# A minibinder at the strands and loop of a DOMON-like protein

The target was a DOMON-like domain-containing protein from Bdellovibrio, and the sequence used may represent a single domain of it.

Target sequence: MNLLQPFVRTPLTEQFKISSDLQRVSSEKIEITFQFSGPLHKIQWPDPLIIESRQDELWKTTCLEAFLGAGSEPKDSYIEINCSPNGNWNAYSFSSYREGMTPSAHITVRLKEKSIQDQNAVFKIELHSTQAIATACIGLTAVTEFTDGEKAYWALRHPKSTADFHDKNGWKT

The starting design was a 75-residue minibinder: LRKGLEPDEFDFVPVTFVVGGVTINATLIVNLEGRASADLKWPPEIKRSKALEIEVRRELRSLADKAIRELRALQ

This is the structural model for those sequences.
């Protein structure tokens, strides 16, 4: 489990710890776990839906994310996945740093397990692909929207003076 | 579509339907355990409203339930 750092430390973000880990199950299947500790009632959890679906702009509310690639250079292609705590999801391919964003035709994302209690939450996300997924370089991130409307941006590292999850200098190799 | 699926293995079911004069294309992602989600890409020319999104999701849920029943019957 890797501890995620908030981009800005505030009295609110100091009440929480968010950790994440990625485990390869096979060349086509990956499991990502997020674990939260703190006063979870202060997080705005997206409402449950009668069916989950691919949806754009999930990062505008509380959102769990991962970035996957074979290389760590700005020119290298990569995948971004998003999973809402309500099970809505997306996967995008990028041809290079923030360029060529298109929906991935090969990856689906599923919220396999969800547990939210007073002081602890666990989310297990399963990625399925029709092609092999490269995981030599990995970003693990989250967006938290709090009930007061504030947002926090959590990542393994924050290499810039702005929150930028796409910056591969913030990823793990 | 397939016989011999493991319980947690997904089958992909393309669907097309109309809600409020809007044609929706989606792929249902279902398994024998009764889990369902959808790969839905909104047509860019469509103005989205909360009411439209609710009705689209209701139709997707109904179609997913049918697909799960049919998948189970094939085994």
């Amino acid at each position: 489990m890797n501890l995620l750092q908030p981009f800005v430390r505030t009295p609110l973000t100091e009440q929480f710890k968010i950790s994440s880990d990625l485990q390869r199950v096979s060349s086509e299947k990956i499991e990502i776990t997020f674990q939260f500790s703190g006063p979870l009632h202060k997080i705005q959890w997206p409402d449950p839906l009668i069916i989950e679906s691919r949806q754009d702009e999930l990062w505008k509310t509380t959102c769990l994310e991962a970035f996957l690639g074979a290389g760590s250079e700005p020119k290298d292609s990569y995948i971004e996945i998003n999973c809402s705590p309500n099970g809505n999801w997306n996967a995008y391919s990028f041809s290079s740093y923030r360029e060529g964003m298109t929906p991935s035709a090969h990856i689906t994302v599923r919220l396999k397990e969800k547990s939210i209690q007073d002081q602890n939450a666990v989310f297990k996300i399963e990625l399925h692909s029709t092609q092999a997924i490269a995981t030599a370089c990995i970003g693990l991130t989250a967006v938290t929207e709090f009930t007061d409307g504030e947002k926090a941006y959590w990542a393994l590292r924050h290499p810039k003076s702005t929150a930028d999850f796409h910056d591969k200098n913030g990823w793990k190799t | 579509l397939r016989k011999g699926l493991e319980p947690d293995e997904f089958d992909f079911v393309p669907v097309t339907f109309v809600v409020g004069g809007v044609t929706i294309n989606a792929t249902l992602i279902v398994n024998l355990e009764g889990r369902a989600s959808a790969d839905l890409k909104w047509p860019p020319e469509i103005k989205r409203s909360k009411a439209l999104e609710i009705e689209v999701r209701r139709e997707l849920r109904s179609l997913a339930d049918k697909a799960i029943r049919e998948l189970r019957a094939l085994q």

The site on the target combined a loop running from Leu49 to Gln55 with strand residues that included Asn88, Trp89, Thr108, Arg110 and His128. It offered a mixture of hydrophobic, polar and charged groups. All structures and binding effects described here were computed, and none should be taken as an experimental measurement.

## 1. R57G

The R57G mutation was predicted to weaken binding relative to the starting design. Arg57, in the binder's second helix, had lain against Leu49 and Ile51 of the target and formed hydrogen bonds to Ser53, Gln55, Asn88 and the Ile51 backbone. Glycine only grazed Ile50 and Ile51.

Arginine probably suited this position because it combines a hydrocarbon stem for nonpolar neighbours with a tip rich in hydrogen-bond donors. New contacts elsewhere, from binder Arg35 to target Lys112 and from binder Arg48 to target Gln55, did not compensate. The starting design remained the current lead.

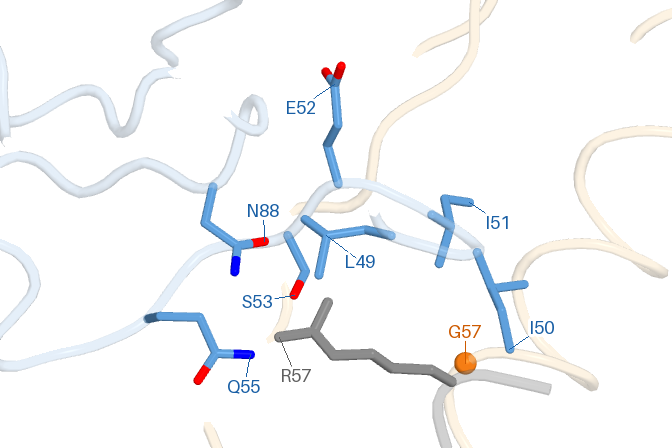
R57G beside the target's Leu49, Ile51, Ser53, Gln55 and Asn88, with the old side chain in gray, the new one in orange and target residues in blue. Dashes in these pictures mark polar contacts in a single prediction; the text counts only contacts that most of the models share.

## 2. R61F

With R61F, predicted binding was reduced. Arg61, one turn further along the same helix, had rested on both Ile50 and Ile51 of the target, whereas phenylalanine reached only Ile50. An aromatic ring might seem a natural partner for isoleucines, but the flexible arginine chain apparently followed this surface better. The mutation was dropped.

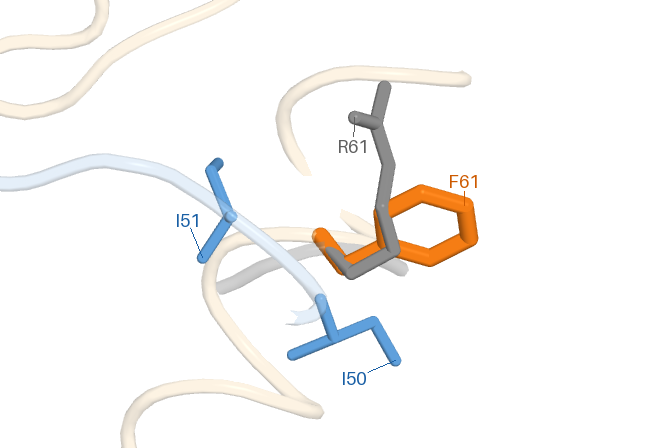
R61F with the target's Ile50 and Ile51.

## 3. R35S

The R35S mutant outperformed the current lead in silico. Arg35, in the binder's third strand, had formed a hydrogen bond to the backbone of target Lys112, but it had also placed a positive charge near target Arg110. Serine formed a hydrogen bond with Arg110 instead, and binder Ser37 came into contact with the same residue.

Exchanging a repulsive neighbour for a small, neutral hydrogen-bond partner probably outweighed the lost bond to Lys112. This mutant became the current lead.

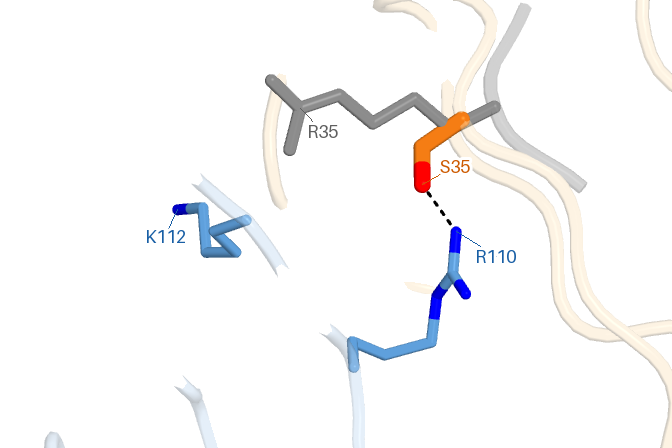
R35S with the target's Arg110 and Lys112.

## 4. A36E

A36E was predicted to destabilize the complex severely. Ala36, next along the third strand, had used its backbone to form a hydrogen bond with target Arg110. The glutamate lost that bond and lay against target Ile51, while binder Ser37 lost its packing against Glu52 and Arg110.

The new acid formed no salt bridge with Arg110. It more likely brought bulk and charge to a hydrophobic spot and disturbed the seating of the strand. Alanine was retained.

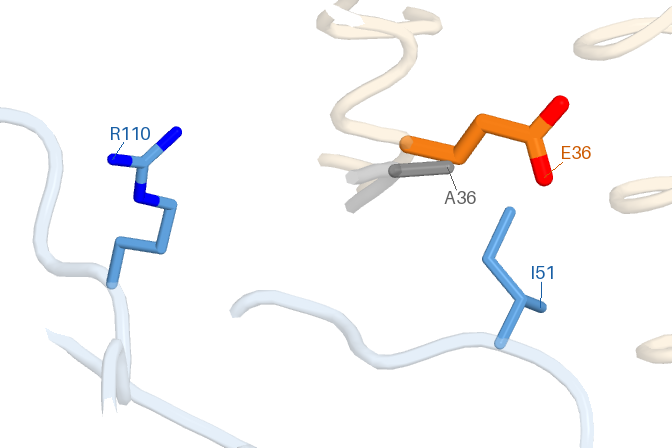
A36E with the target's Ile51 and Arg110.

## 5. D39M

Predicted binding fell sharply with D39M. Aspartate at this position in the third strand had formed a salt bridge with target Arg54 and nestled against both Arg54 and Trp89. Methionine still touched Arg54, but it could not pair with the charge and no longer met Trp89. The position appeared to need a short acidic group more than added hydrophobic surface, and the mutation was discarded.

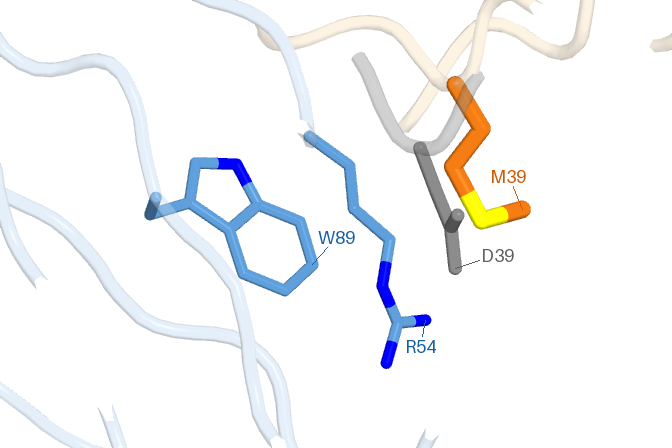
D39M with the target's Arg54 and Trp89.

## 6. D39P

D39P was likewise predicted to be highly damaging. The mutant could not be placed reliably on the target, so its contacts could not be interpreted. Like methionine, proline lacks the charge needed to pair with target Arg54. It also removes a backbone amide hydrogen and restricts the chain, which may have distorted the strand. Asp39 stayed in the current lead.

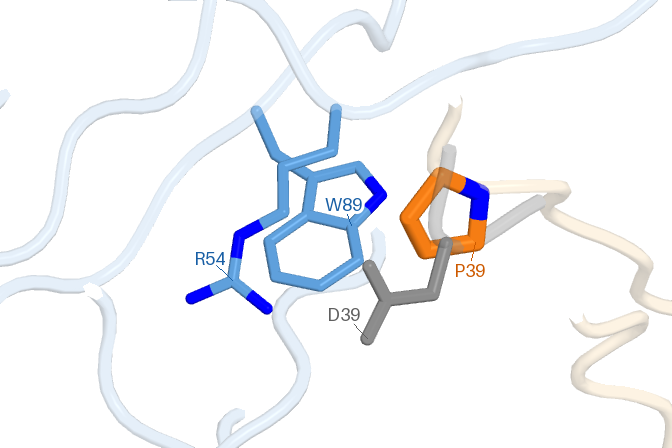
D39P with the target's Arg54 and Trp89.

## 7. N25D

N25D left predicted binding essentially unchanged. Neither asparagine nor aspartate at this position in the binder's second strand made a persistent contact with the target, so the added charge presumably had little to attract or repel. The mutation was not carried forward.

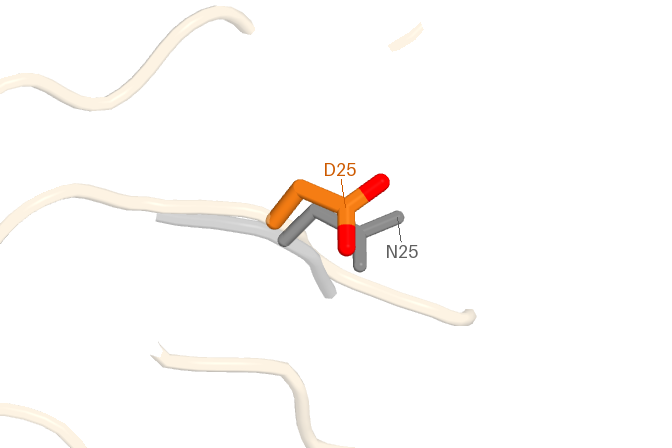
N25D, with no target residue near enough to be drawn.

## 8. F12H

The F12H mutation was predicted to be tolerated, with no clear gain or loss. Phe12, in the binder's first strand, had leaned on target His128, while the smaller and more polar histidine only brushed Thr108. Giving up the His128 contact at so little cost suggested that it was a minor part of the interface. The current lead kept phenylalanine.

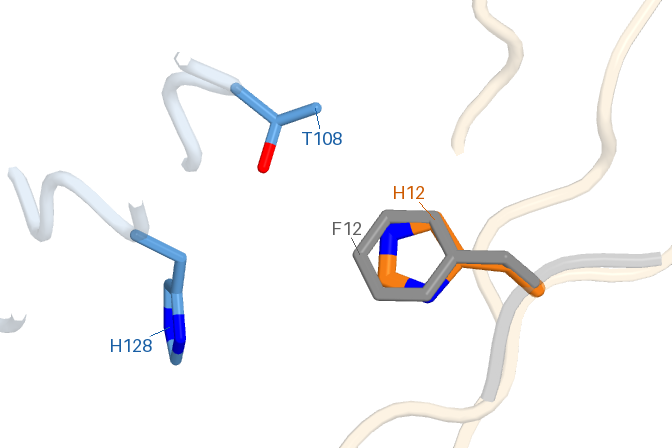
F12H with the target's Thr108 and His128.

## 9. A38K

The A38K mutant underperformed by a wide margin in silico. Ala38, in the third strand, had formed backbone-to-backbone hydrogen bonds with Glu52 and Arg54 of the target loop. With lysine there, no dependable binding arrangement emerged.

Lysine has the same backbone groups as alanine, but such pairing requires the chains to approach closely, and a long side chain may have prevented that. The mutation was set aside.

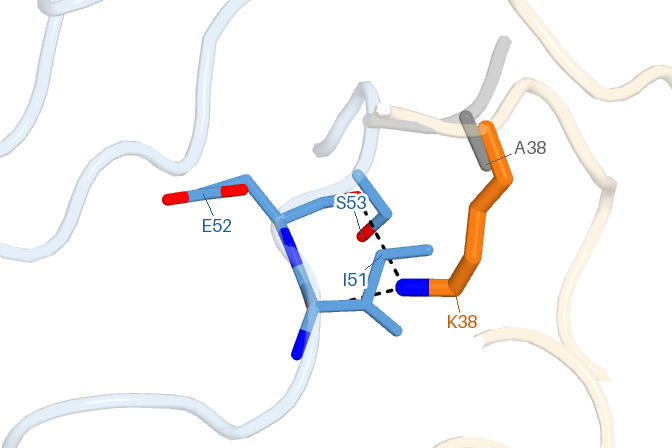
A38K with the target's Ile51, Glu52 and Ser53.

## 10. D8E

Predicted binding was about the same after D8E. Asp8, in a loop near the binder's N terminus, had formed a salt bridge with target Lys112, and glutamate preserved it. The loop and the flexible lysine could probably accommodate the extra methylene group. Aspartate was kept.

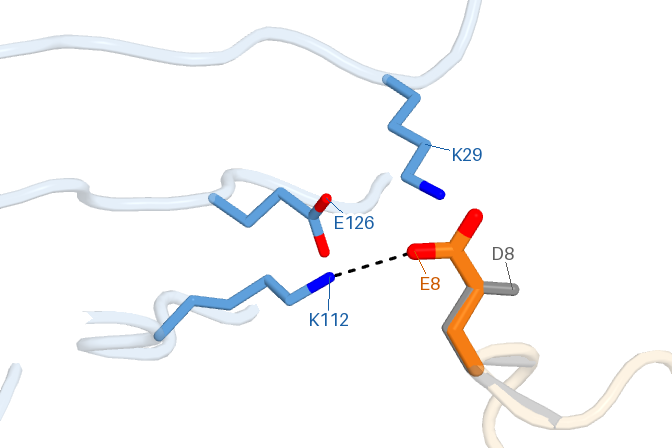
D8E with the target's Lys29, Lys112 and Glu126.

## 11. A38E

A38E was predicted to weaken binding greatly. As with lysine, the mutant had no trustworthy placement on the target, whereas Ala38 had paired with the backbone of target Glu52 and Arg54. Since side chains of opposite charge fared similarly, the likelier shared cause was their size or the cost of burying any charge here. The current lead was unchanged.

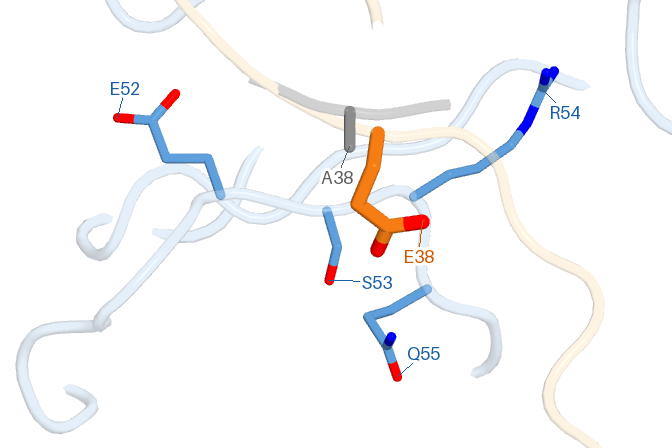
A38E with the target's Glu52, Ser53, Arg54 and Gln55.

## 12. S37G

Introducing S37G reduced predicted binding. Ser37, in the third strand, had sat against target Glu52 and Arg110 and formed hydrogen bonds with Trp89, Arg110 and the Glu52 backbone. Glycine made only glancing contact with Ile51, Glu52 and Arg110.

The cost could have come from the missing side-chain contacts, from the greater flexibility of glycine in a strand, or from both. Serine was retained.

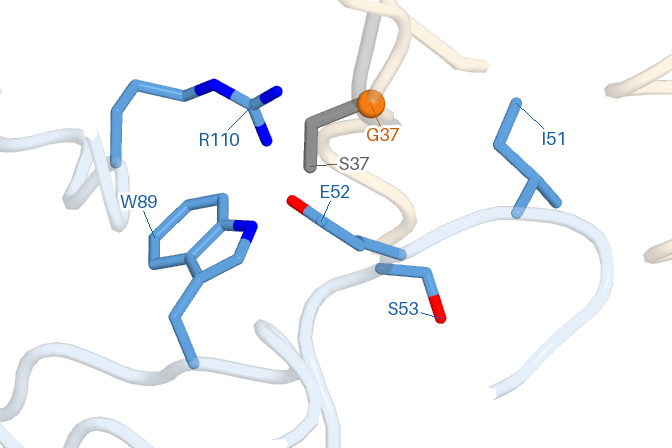
S37G with the target's Ile51, Glu52, Trp89 and Arg110.

## 13. F10L

F10L was predicted to stabilize the complex. Phe10, in the loop before the binder's first strand, had lain against target Arg110, and leucine settled against His128 instead. Meanwhile binder Ser37 lost its packing against Arg110 and its hydrogen bonds to Trp89 and the Glu52 backbone.

The smaller aliphatic side chain may have fitted this part of the surface more easily, although the contacts alone did not explain the gain. The result also suggested that those particular Ser37 interactions were dispensable. This mutant, carrying R35S+F10L, became the current lead.

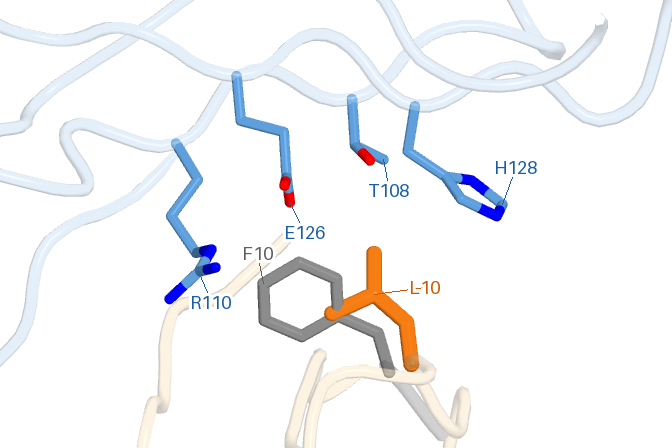
F10L with the target's Thr108, Arg110, Glu126 and His128.

## 14. R48K

R48K was predicted to be advantageous. The mutation kept a positive charge in the binder's first helix, and neither the old nor the new side chain held a lasting contact with the target. However, binder Trp42, in the nearby loop, now rested against target Ser53 and formed hydrogen bonds with it and with the Arg54 backbone.

The benefit was therefore probably indirect, perhaps arising from a shift in the binder loop, though the contacts did not show how lysine would cause one. The mutation was added to the current lead.

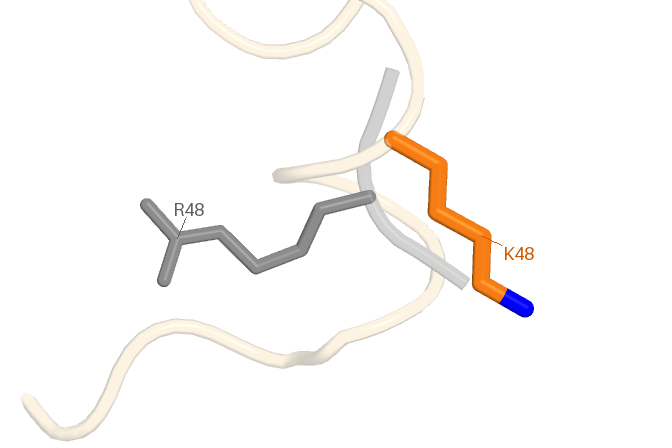
R48K, with no target residue close enough to be shown.

## 15. D8E

Made on the updated lead, D8E again had no appreciable effect on predicted binding. In this background Asp8 had formed its salt bridge with target Lys29. Glutamate lost that pairing and lay near the similarly charged Glu126 of the target, while binder Ser37 regained a hydrogen bond to Trp89.

These effects may have cancelled, or the loop's charge pairing may simply have contributed little. The mutation was not adopted.

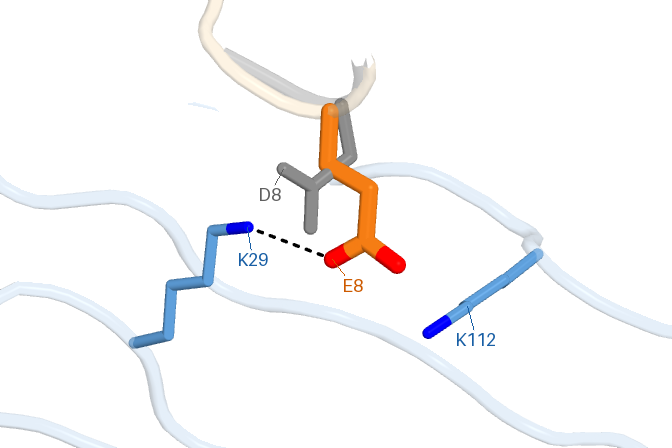
D8E with the target's Lys29 and Lys112.

## The resulting design

The best design carried F10L+R35S+R48K. Its predicted binding was greatly improved over that of the starting design, and its interface was modelled with confidence.

Final sequence: LRKGLEPDELDFVPVTFVVGGVTINATLIVNLEGSASADLKWPPEIKKSKALEIEVRRELRSLADKAIRELRALQ

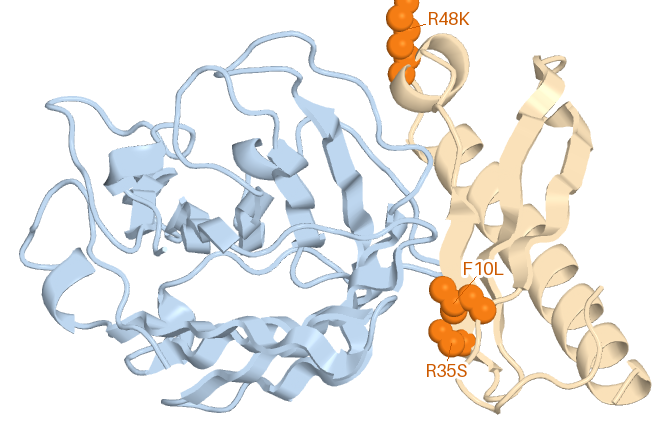
The whole final complex, with the target in pale blue, the binder in pale orange and the side chains that differ from the start as orange spheres.

## What the predictions favored for this target

The predictions were most sensitive to the binder's third strand, which paired with the target loop at Glu52 and Arg54. They favored alanine at binder positions 36 and 38, serine over glycine at 37, and aspartate at 39 to meet target Arg54 and Trp89. Beside target Arg110, they preferred a small, neutral hydrogen-bond partner at binder position 35.

In the second helix, they favored arginine at position 57, to cover target Leu49 and Ile51 while reaching polar partners, and arginine over phenylalanine at 61, beside target Ile50. Leucine was preferred at position 10, near target His128, and lysine at 48, where it accompanied the engagement of binder Trp42 with the target loop. Positions 8, 12 and 25 tolerated the modest changes tried.

The changes to avoid, according to the predictions, were long charged side chains at positions 36 and 38, loss of the acid at 39, glycine at 37 or 57, and a positive charge at 35 facing the target's Arg110.